Minibinder design against a Roseivirga TonB C-terminal domain-containing protein

Target sequence: MKKLSLLLVIVLFASCGEEDLYIKPDGSDIQAAGIVSDDKSSSDQVFLMTEESPEFPGGMSNYNKFLRENLKYPEEAKNLGIEGNVYISFIVQETGELSDFEVVRSVGGGCDEEALRVLMDSPNWTPGKQGGKTVKTRMQIRTVFRL

Starting binder sequence: PSYLEEQYEEFLEVNPEMREAFEEIIRQRKSGKPDPKLEKMLKRYMENRNYGDVYEAFEKQIQ

Here is the predicted structure of the unmutated complex.
Amino acid sequence: MKKLSLLLVIVLFASCGEEDLYIKPDGSDIQAAGIVSDDKSSSDQVFLMTEESPEFPGGMSNYNKFLRENLKYPEEAKNLGIEGNVYISFIVQETGELSDFEVVRSVGGGCDEEALRVLMDSPNWTPGKQGGKTVKTRMQIRTVFRL
Amino acid sequence: PSYLEEQYEEFLEVNPEMREAFEEIIRQRKSGKPDPKLEKMLKRYMENRNYGDVYEAFEKQIQ
Repeated sequence: MKKLSLLLVIVLFASCGEEDLYIKPDGSDIQAAGIVSDDKSSSDQVFLMTEESPEFPGGMSNYNKFLRENLKYPEEAKNLGIEGNVYISFIVQETGELSDFEVVRSVGGGCDEEALRVLMDSPNWTPGKQGGKTVKTRMQIRTVFRL
Repeated sequence: PSYLEEQYEEFLEVNPEMREAFEEIIRQRKSGKPDPKLEKMLKRYMENRNYGDVYEAFEKQIQ
């Protein structure tokens, strides 16, 4: 289906010259330019959704245990009845290291800082894989604060 | 509006780029041609980001 769109683009530029420059013959080489692609180097590409997703070591049950053991409801938030979800964006590197943390939705009351602290303290994650290769993956994770 | 409906909308507000994935699954289901690979990938995506409850609610809605 997407291949028909590429053919249409080729037809539109045929009168201007180099038709072969617009052909993307396989899906594995489709640039994710509108998502997270940088085709200067494959090591610079950051994926949003991969065939094999990044994963906390041992899976989500271990992540939930890690949160239960390490996440503390801030006293200020507790006293003020502040609840909500903190969303943190970060990159899982090919090595499994986490980097480029950004709070993209805040709650306040110290919750943002606590969610970030716990996430930064996590072990290396299993990296994402695409086409059998480990890749950088941008993740966004929800941390729930509910009394 | 239920808690899970609120979480679903909040997820899409924060992740607008993911809306197309959910819409494509709905289109495929309506056409009678679901893609189990896409649904599995999105399910794993959501579960590994602590959105498993949101995905479960979505699945129930499109059955």

All structures and binding effects here were predicted from computer models of the interface, and none was measured.

The first mutant was Y3V/E10D. Binder Tyr3 had packed against and hydrogen-bonded to target Arg146, while Glu10 had hydrogen-bonded to target Asn85 and Tyr87 and paired with Arg105. The result was a predicted loss. Val3 made no steady contact, and Asp10 held Tyr87 and Arg105 but not Asn85. Both shorter side chains probably lacked reach.

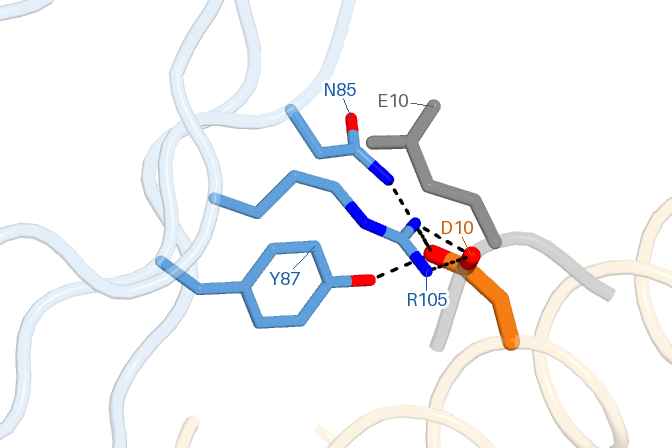
E10D beside target Asn85, Tyr87 and Arg105, with the old side chain gray, the new one orange and target residues blue. Each close-up shows one of several predicted models, with close polar atoms joined by dashes; a bond that most other predictions lack is treated as absent in the text.

In E24Q/R44G, binder Glu24 had lacked a steady contact, and Arg44 had formed a salt bridge with target Glu55. This mutant gave a large predicted gain and became the parent sequence. Gln24 packed against target Ile23, and Gly44 only grazed Ser53. Binder Lys37 now paired with target Glu51, and Tyr45 reached target Leu48. Removing the long arginine may have let the third helix settle better, although neither substitution was tested alone.

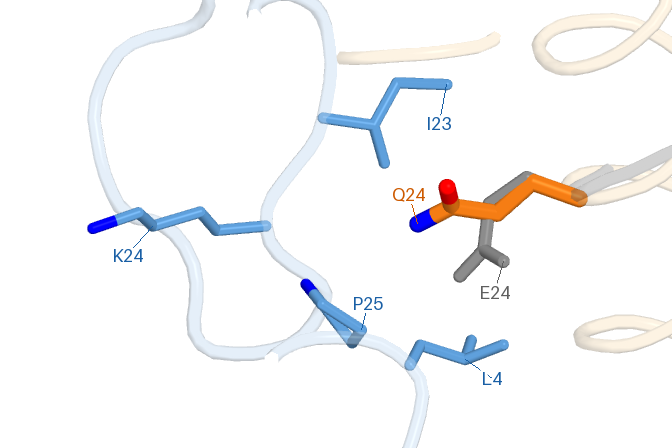
E24Q near target Leu4, Ile23, Lys24 and Pro25, with the old binder laid onto the new pose.

Y3E/E10Q changed the binder residues lying against target Arg146 and against Asn85, Tyr87 and Arg105. A large predicted loss followed. Glu3 formed a salt bridge with Arg146, while neutral Gln10 kept its hydrogen bonds but gave up the salt bridge with Arg105. The new charge pair apparently could not replace the old one, the tyrosine ring, or both.

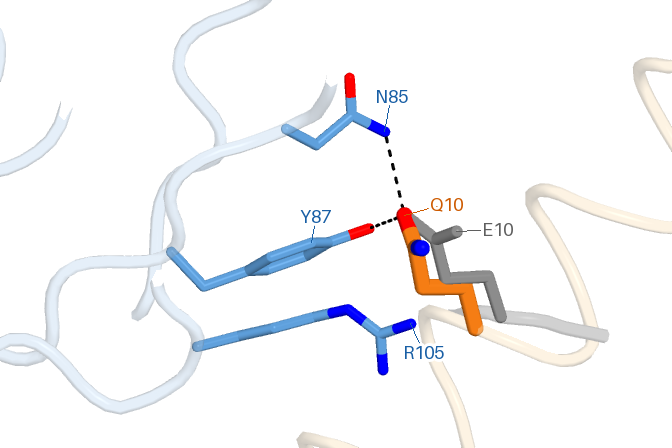
E10Q with target Asn85, Tyr87 and Arg105.

L12A shortened a leucine in the binder's first helix that had no steady target contact. It produced a predicted loss. Ala12 made no contact either, but the pose shifted and binder Met18 met target Met49. The contacts did not explain the outcome.

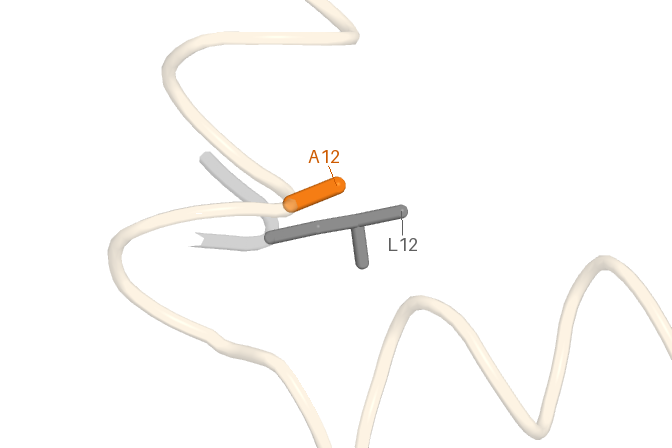
L12A, with no target residue close enough to draw.

N48L/R49E altered the end of the binder's third helix. Asn48 had hydrogen-bonded to target Ser53 and the Pro54 backbone, and Arg49 to Ser53 and the backbones of target Leu48 and Arg138. The predicted loss was large, and the model could no longer place the binder reliably. Leucine has no side-chain hydrogen-bonding groups and glutamate lacks arginine's donors, so either could have undone this polar network.

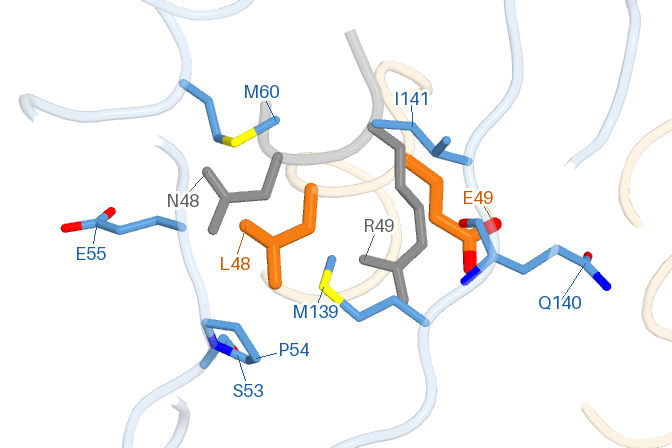
N48L/R49E among target Ser53, Pro54, Glu55, Met60, Met139, Gln140 and Ile141.

Q24L/G44E replaced binder Gln24, which rested on target Ile23, and Gly44, which skimmed Ser53. This brought a large predicted loss. Leu24 found no steady partner, and Glu44 only brushed target Glu51 and Ser53. The pose moved, breaking binder Glu10's salt bridge and the packing of Leu42 and Tyr45. Added bulk and negative charge near target Glu51 and Glu55 were plausible causes.

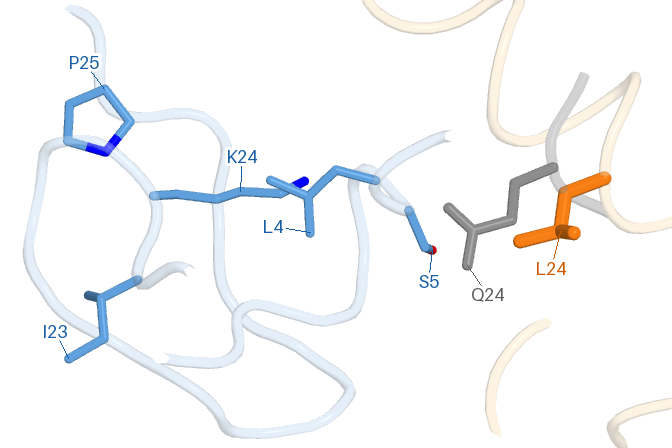
Q24L near target Leu4, Ser5, Ile23, Lys24 and Pro25.

Before E20Q/L42I, binder Glu20 had only faint contact with target Ile23, and Leu42 packed against target Met49. The mutant showed a predicted loss. Gln20 engaged target Leu21 and Tyr22, and Ile42 stayed on Met49, but binder Glu17 left target Leu48 and Lys37 left target Glu51. Contacts with the target's probably flexible N-terminal stretch seemed poor compensation.

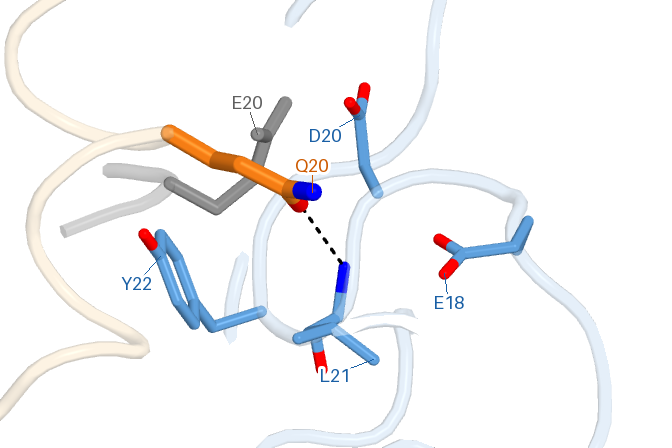
E20Q beside target Glu18, Asp20, Leu21 and Tyr22.

Q28W/D35E involved binder positions in the second helix and the following loop, neither in steady contact with the target. The outcome was a predicted loss. The new residues also found no partner, yet the pose shifted, separating binder Glu13 from target Arg105, Glu17 from Leu48, and Leu42 from Met49. Any effect was presumably indirect.

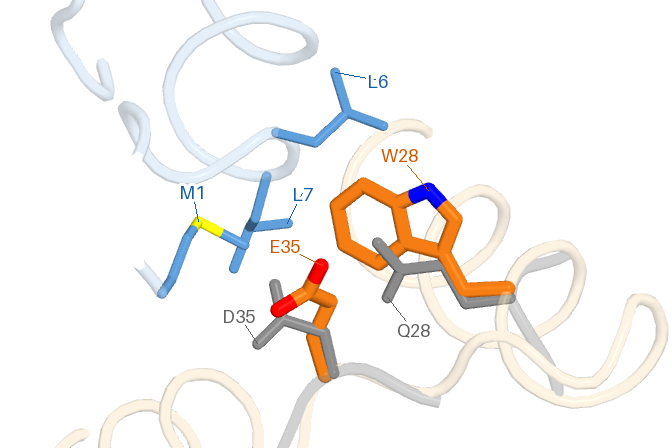
Q28W/D35E near target Met1, Leu6 and Leu7, with the old binder laid onto the new pose.

F11D replaced a binder phenylalanine that lightly touched target Tyr87. Predicted binding was essentially unchanged, and the parent sequence was kept. Asp11 hydrogen-bonded to Tyr87 and paired with target Arg142, but in the shifted pose binder Gln7 lost its hydrogen bonds and Tyr3 left Arg146. These changes may have cancelled out.

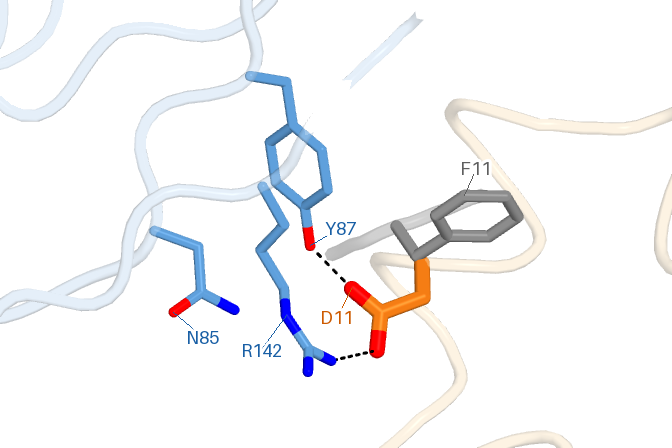
F11D with target Asn85, Tyr87 and Arg142.

In Q7E/N48V, binder Gln7 had hydrogen-bonded to target Asn85 and Arg142, and Asn48 to Ser53 and the Pro54 backbone. A large loss was predicted. The pose shifted, Glu7 paired with Arg142 but lost Asn85, and Val48 merely packed against target Ser53 and Met60. As with leucine earlier, a nonpolar residue at binder position 48 could not supply the asparagine's hydrogen bonds, which probably contributed.

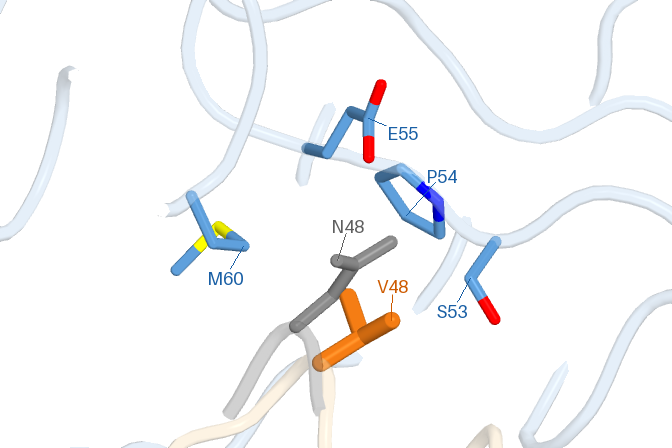
N48V beside target Ser53, Pro54, Glu55 and Met60.

E17K/Y45F changed binder Glu17, which lay against target Tyr22 and Leu48, and Tyr45, which lay against target Leu48 and Met49. Together they gave a predicted loss. Lys17 had no steady contact, Phe45 retained only Met49, and binder Leu42 left Met49 as the pose moved. Thinner coverage of this hydrophobic patch was a likely reason.

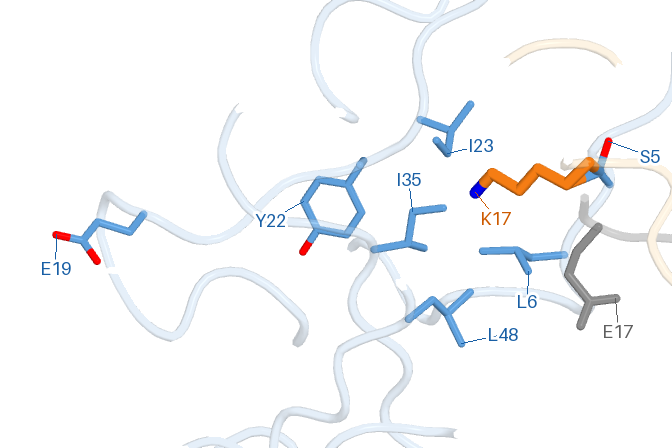
E17K near target Ser5, Leu6, Glu19, Tyr22, Ile23, Ile35 and Leu48.

E10Q/N50F targeted binder Glu10, the partner of target Asn85, Tyr87 and Arg105, and the loop residue Asn50, which hydrogen-bonded to target Arg142. This mutant registered a predicted loss. Phe50 packed against target Met60, Tyr63 and Asn64, but lost the asparagine's bond to the Arg142 backbone, and Gln10 again lacked the salt bridge. The added packing apparently did not make up for the missing polar contacts.

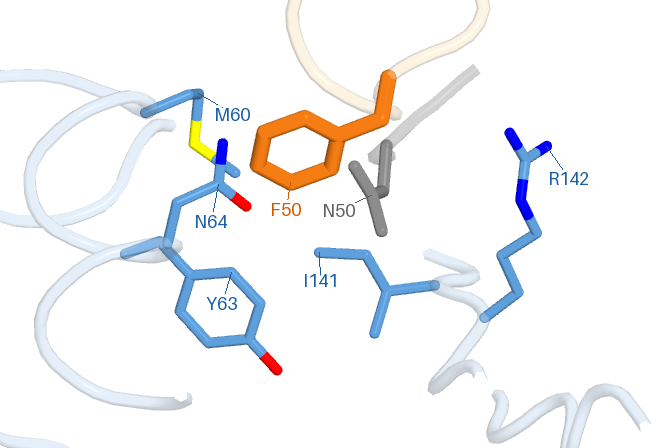
N50F among target Met60, Tyr63, Asn64, Ile141 and Arg142.

F11R/N50H replaced binder Phe11, at the edge of target Tyr87, and Asn50, bonded to Arg142. It led to a large predicted loss, with no dependable pose. Arginine at position 11 may have been repelled by target Arg142, with which aspartate had paired, and histidine may have fitted the backbone there less well than asparagine.

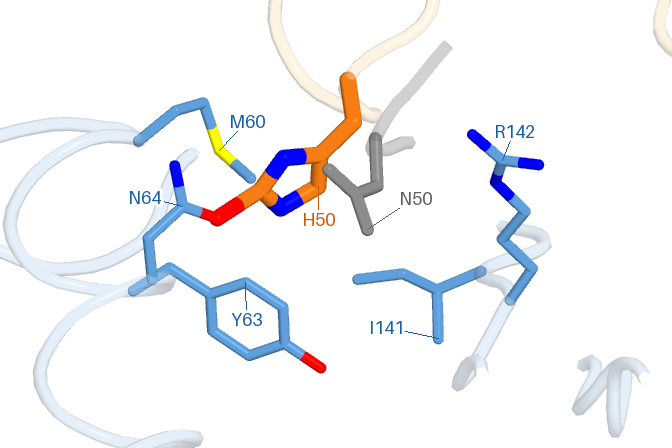
N50H among target Met60, Tyr63, Asn64, Ile141 and Arg142.

R49N shortened the binder arginine that packed on target Met139 and hydrogen-bonded to Ser53 and the Leu48 and Arg138 backbones. It yielded a predicted gain and became the parent sequence. In a shifted pose, Asn49 lay along target Met139, Gln140 and Ile141, hydrogen-bonding to the Gln140 backbone and, through its own backbone, to that of Arg142. Binder Val14 and Tyr51 also gained hydrogen bonds to Gln140. The compact, neutral amide probably allowed a closer fit to this strand.

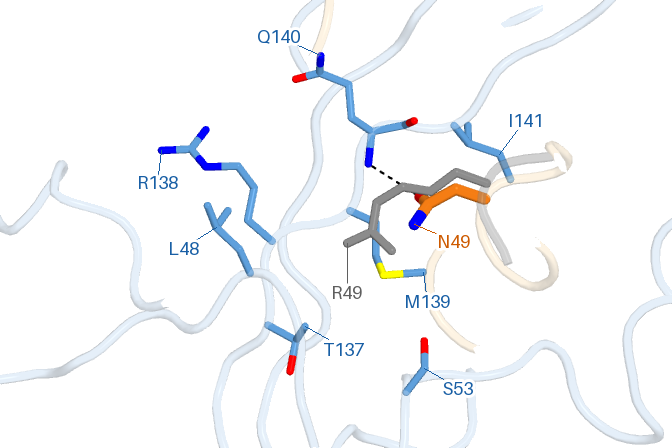
R49N with target Leu48, Ser53, Thr137, Arg138, Met139, Gln140 and Ile141.

L12A/Y51M again changed the non-contacting binder Leu12, along with Tyr51, which packed on target Tyr87 and Arg142 and hydrogen-bonded to the Gln140 backbone. A gain was predicted, and both substitutions entered the parent sequence. Ala12 remained out of contact, Met51 packed only on Arg142, and binder Asn49 added a hydrogen bond to the target's Ile141 backbone. Flexible methionine may have eased that fit. L12A alone had given a predicted loss, which pointed to Y51M, but that comparison used an earlier parent sequence.

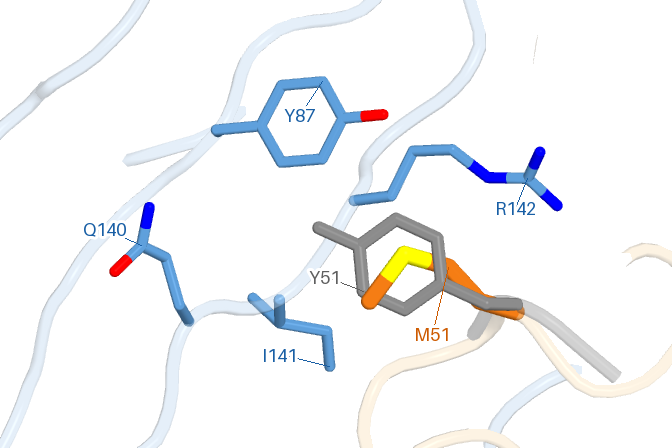
Y51M beside target Tyr87, Gln140, Ile141 and Arg142.

Q24R replaced a binder glutamine that by now only grazed target Ser28 and Ile30. There was no clear predicted change, so the parent sequence stayed. Arg24 made no steady contact, suggesting that this position mattered little and that R44G may have supplied more of the earlier predicted gain.

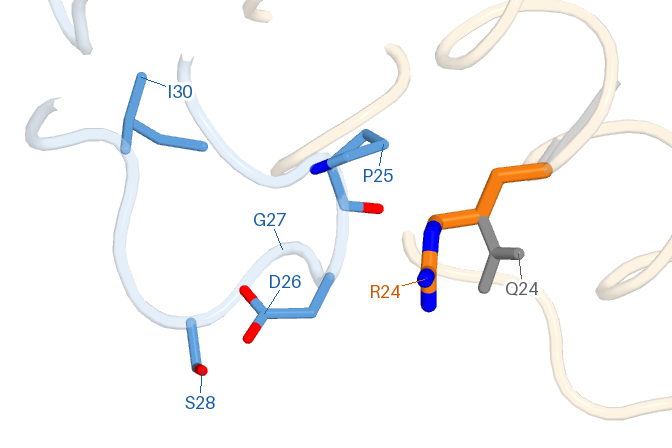
Q24R near target Pro25, Asp26, Gly27, Ser28 and Ile30.

The best design carried L12A/E24Q/R44G/R49N/Y51M and showed a large predicted gain over the start, with a confidently modelled interface.

Final binder sequence: PSYLEEQYEEFAEVNPEMREAFEQIIRQRKSGKPDPKLEKMLKGYMENNNMGDVYEAFEKQIQ

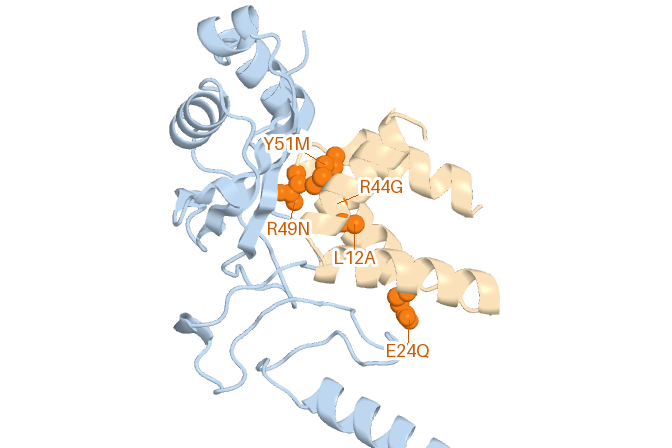
The final complex, with the target pale blue, the binder pale orange and side chains that differ from the start as orange spheres.

The predictions favored a binder that fitted closely along the target strand from Met139 to Arg142. Small amides at binder positions 49 and 50 hydrogen-bonded to its backbone, while Met51 packed on Arg142 and Asp53 paired with it. Binder Asn48 supplied hydrogen bonds to target Ser53 and Pro54. On the first helix, the favored residues were Gln7, bridging target Asn85 and Arg142, and Glu10, with the length and charge to engage Asn85, Tyr87 and Arg105. Binder Met18, Met41, Leu42 and Tyr45 gave target Met49 hydrophobic cover, Glu17 lay against target Leu48, and Lys37 paired with target Glu51. Glycine was the preferred residue among those tried at binder position 44.

The predictions argued against shortening or neutralizing binder Glu10, making position 48 nonpolar, putting an acid at 44 or 49, or putting a ring at 50, although all of these were tested alongside another substitution. A new salt bridge or packing contact did not bring a predicted gain when established hydrogen bonds were lost with it.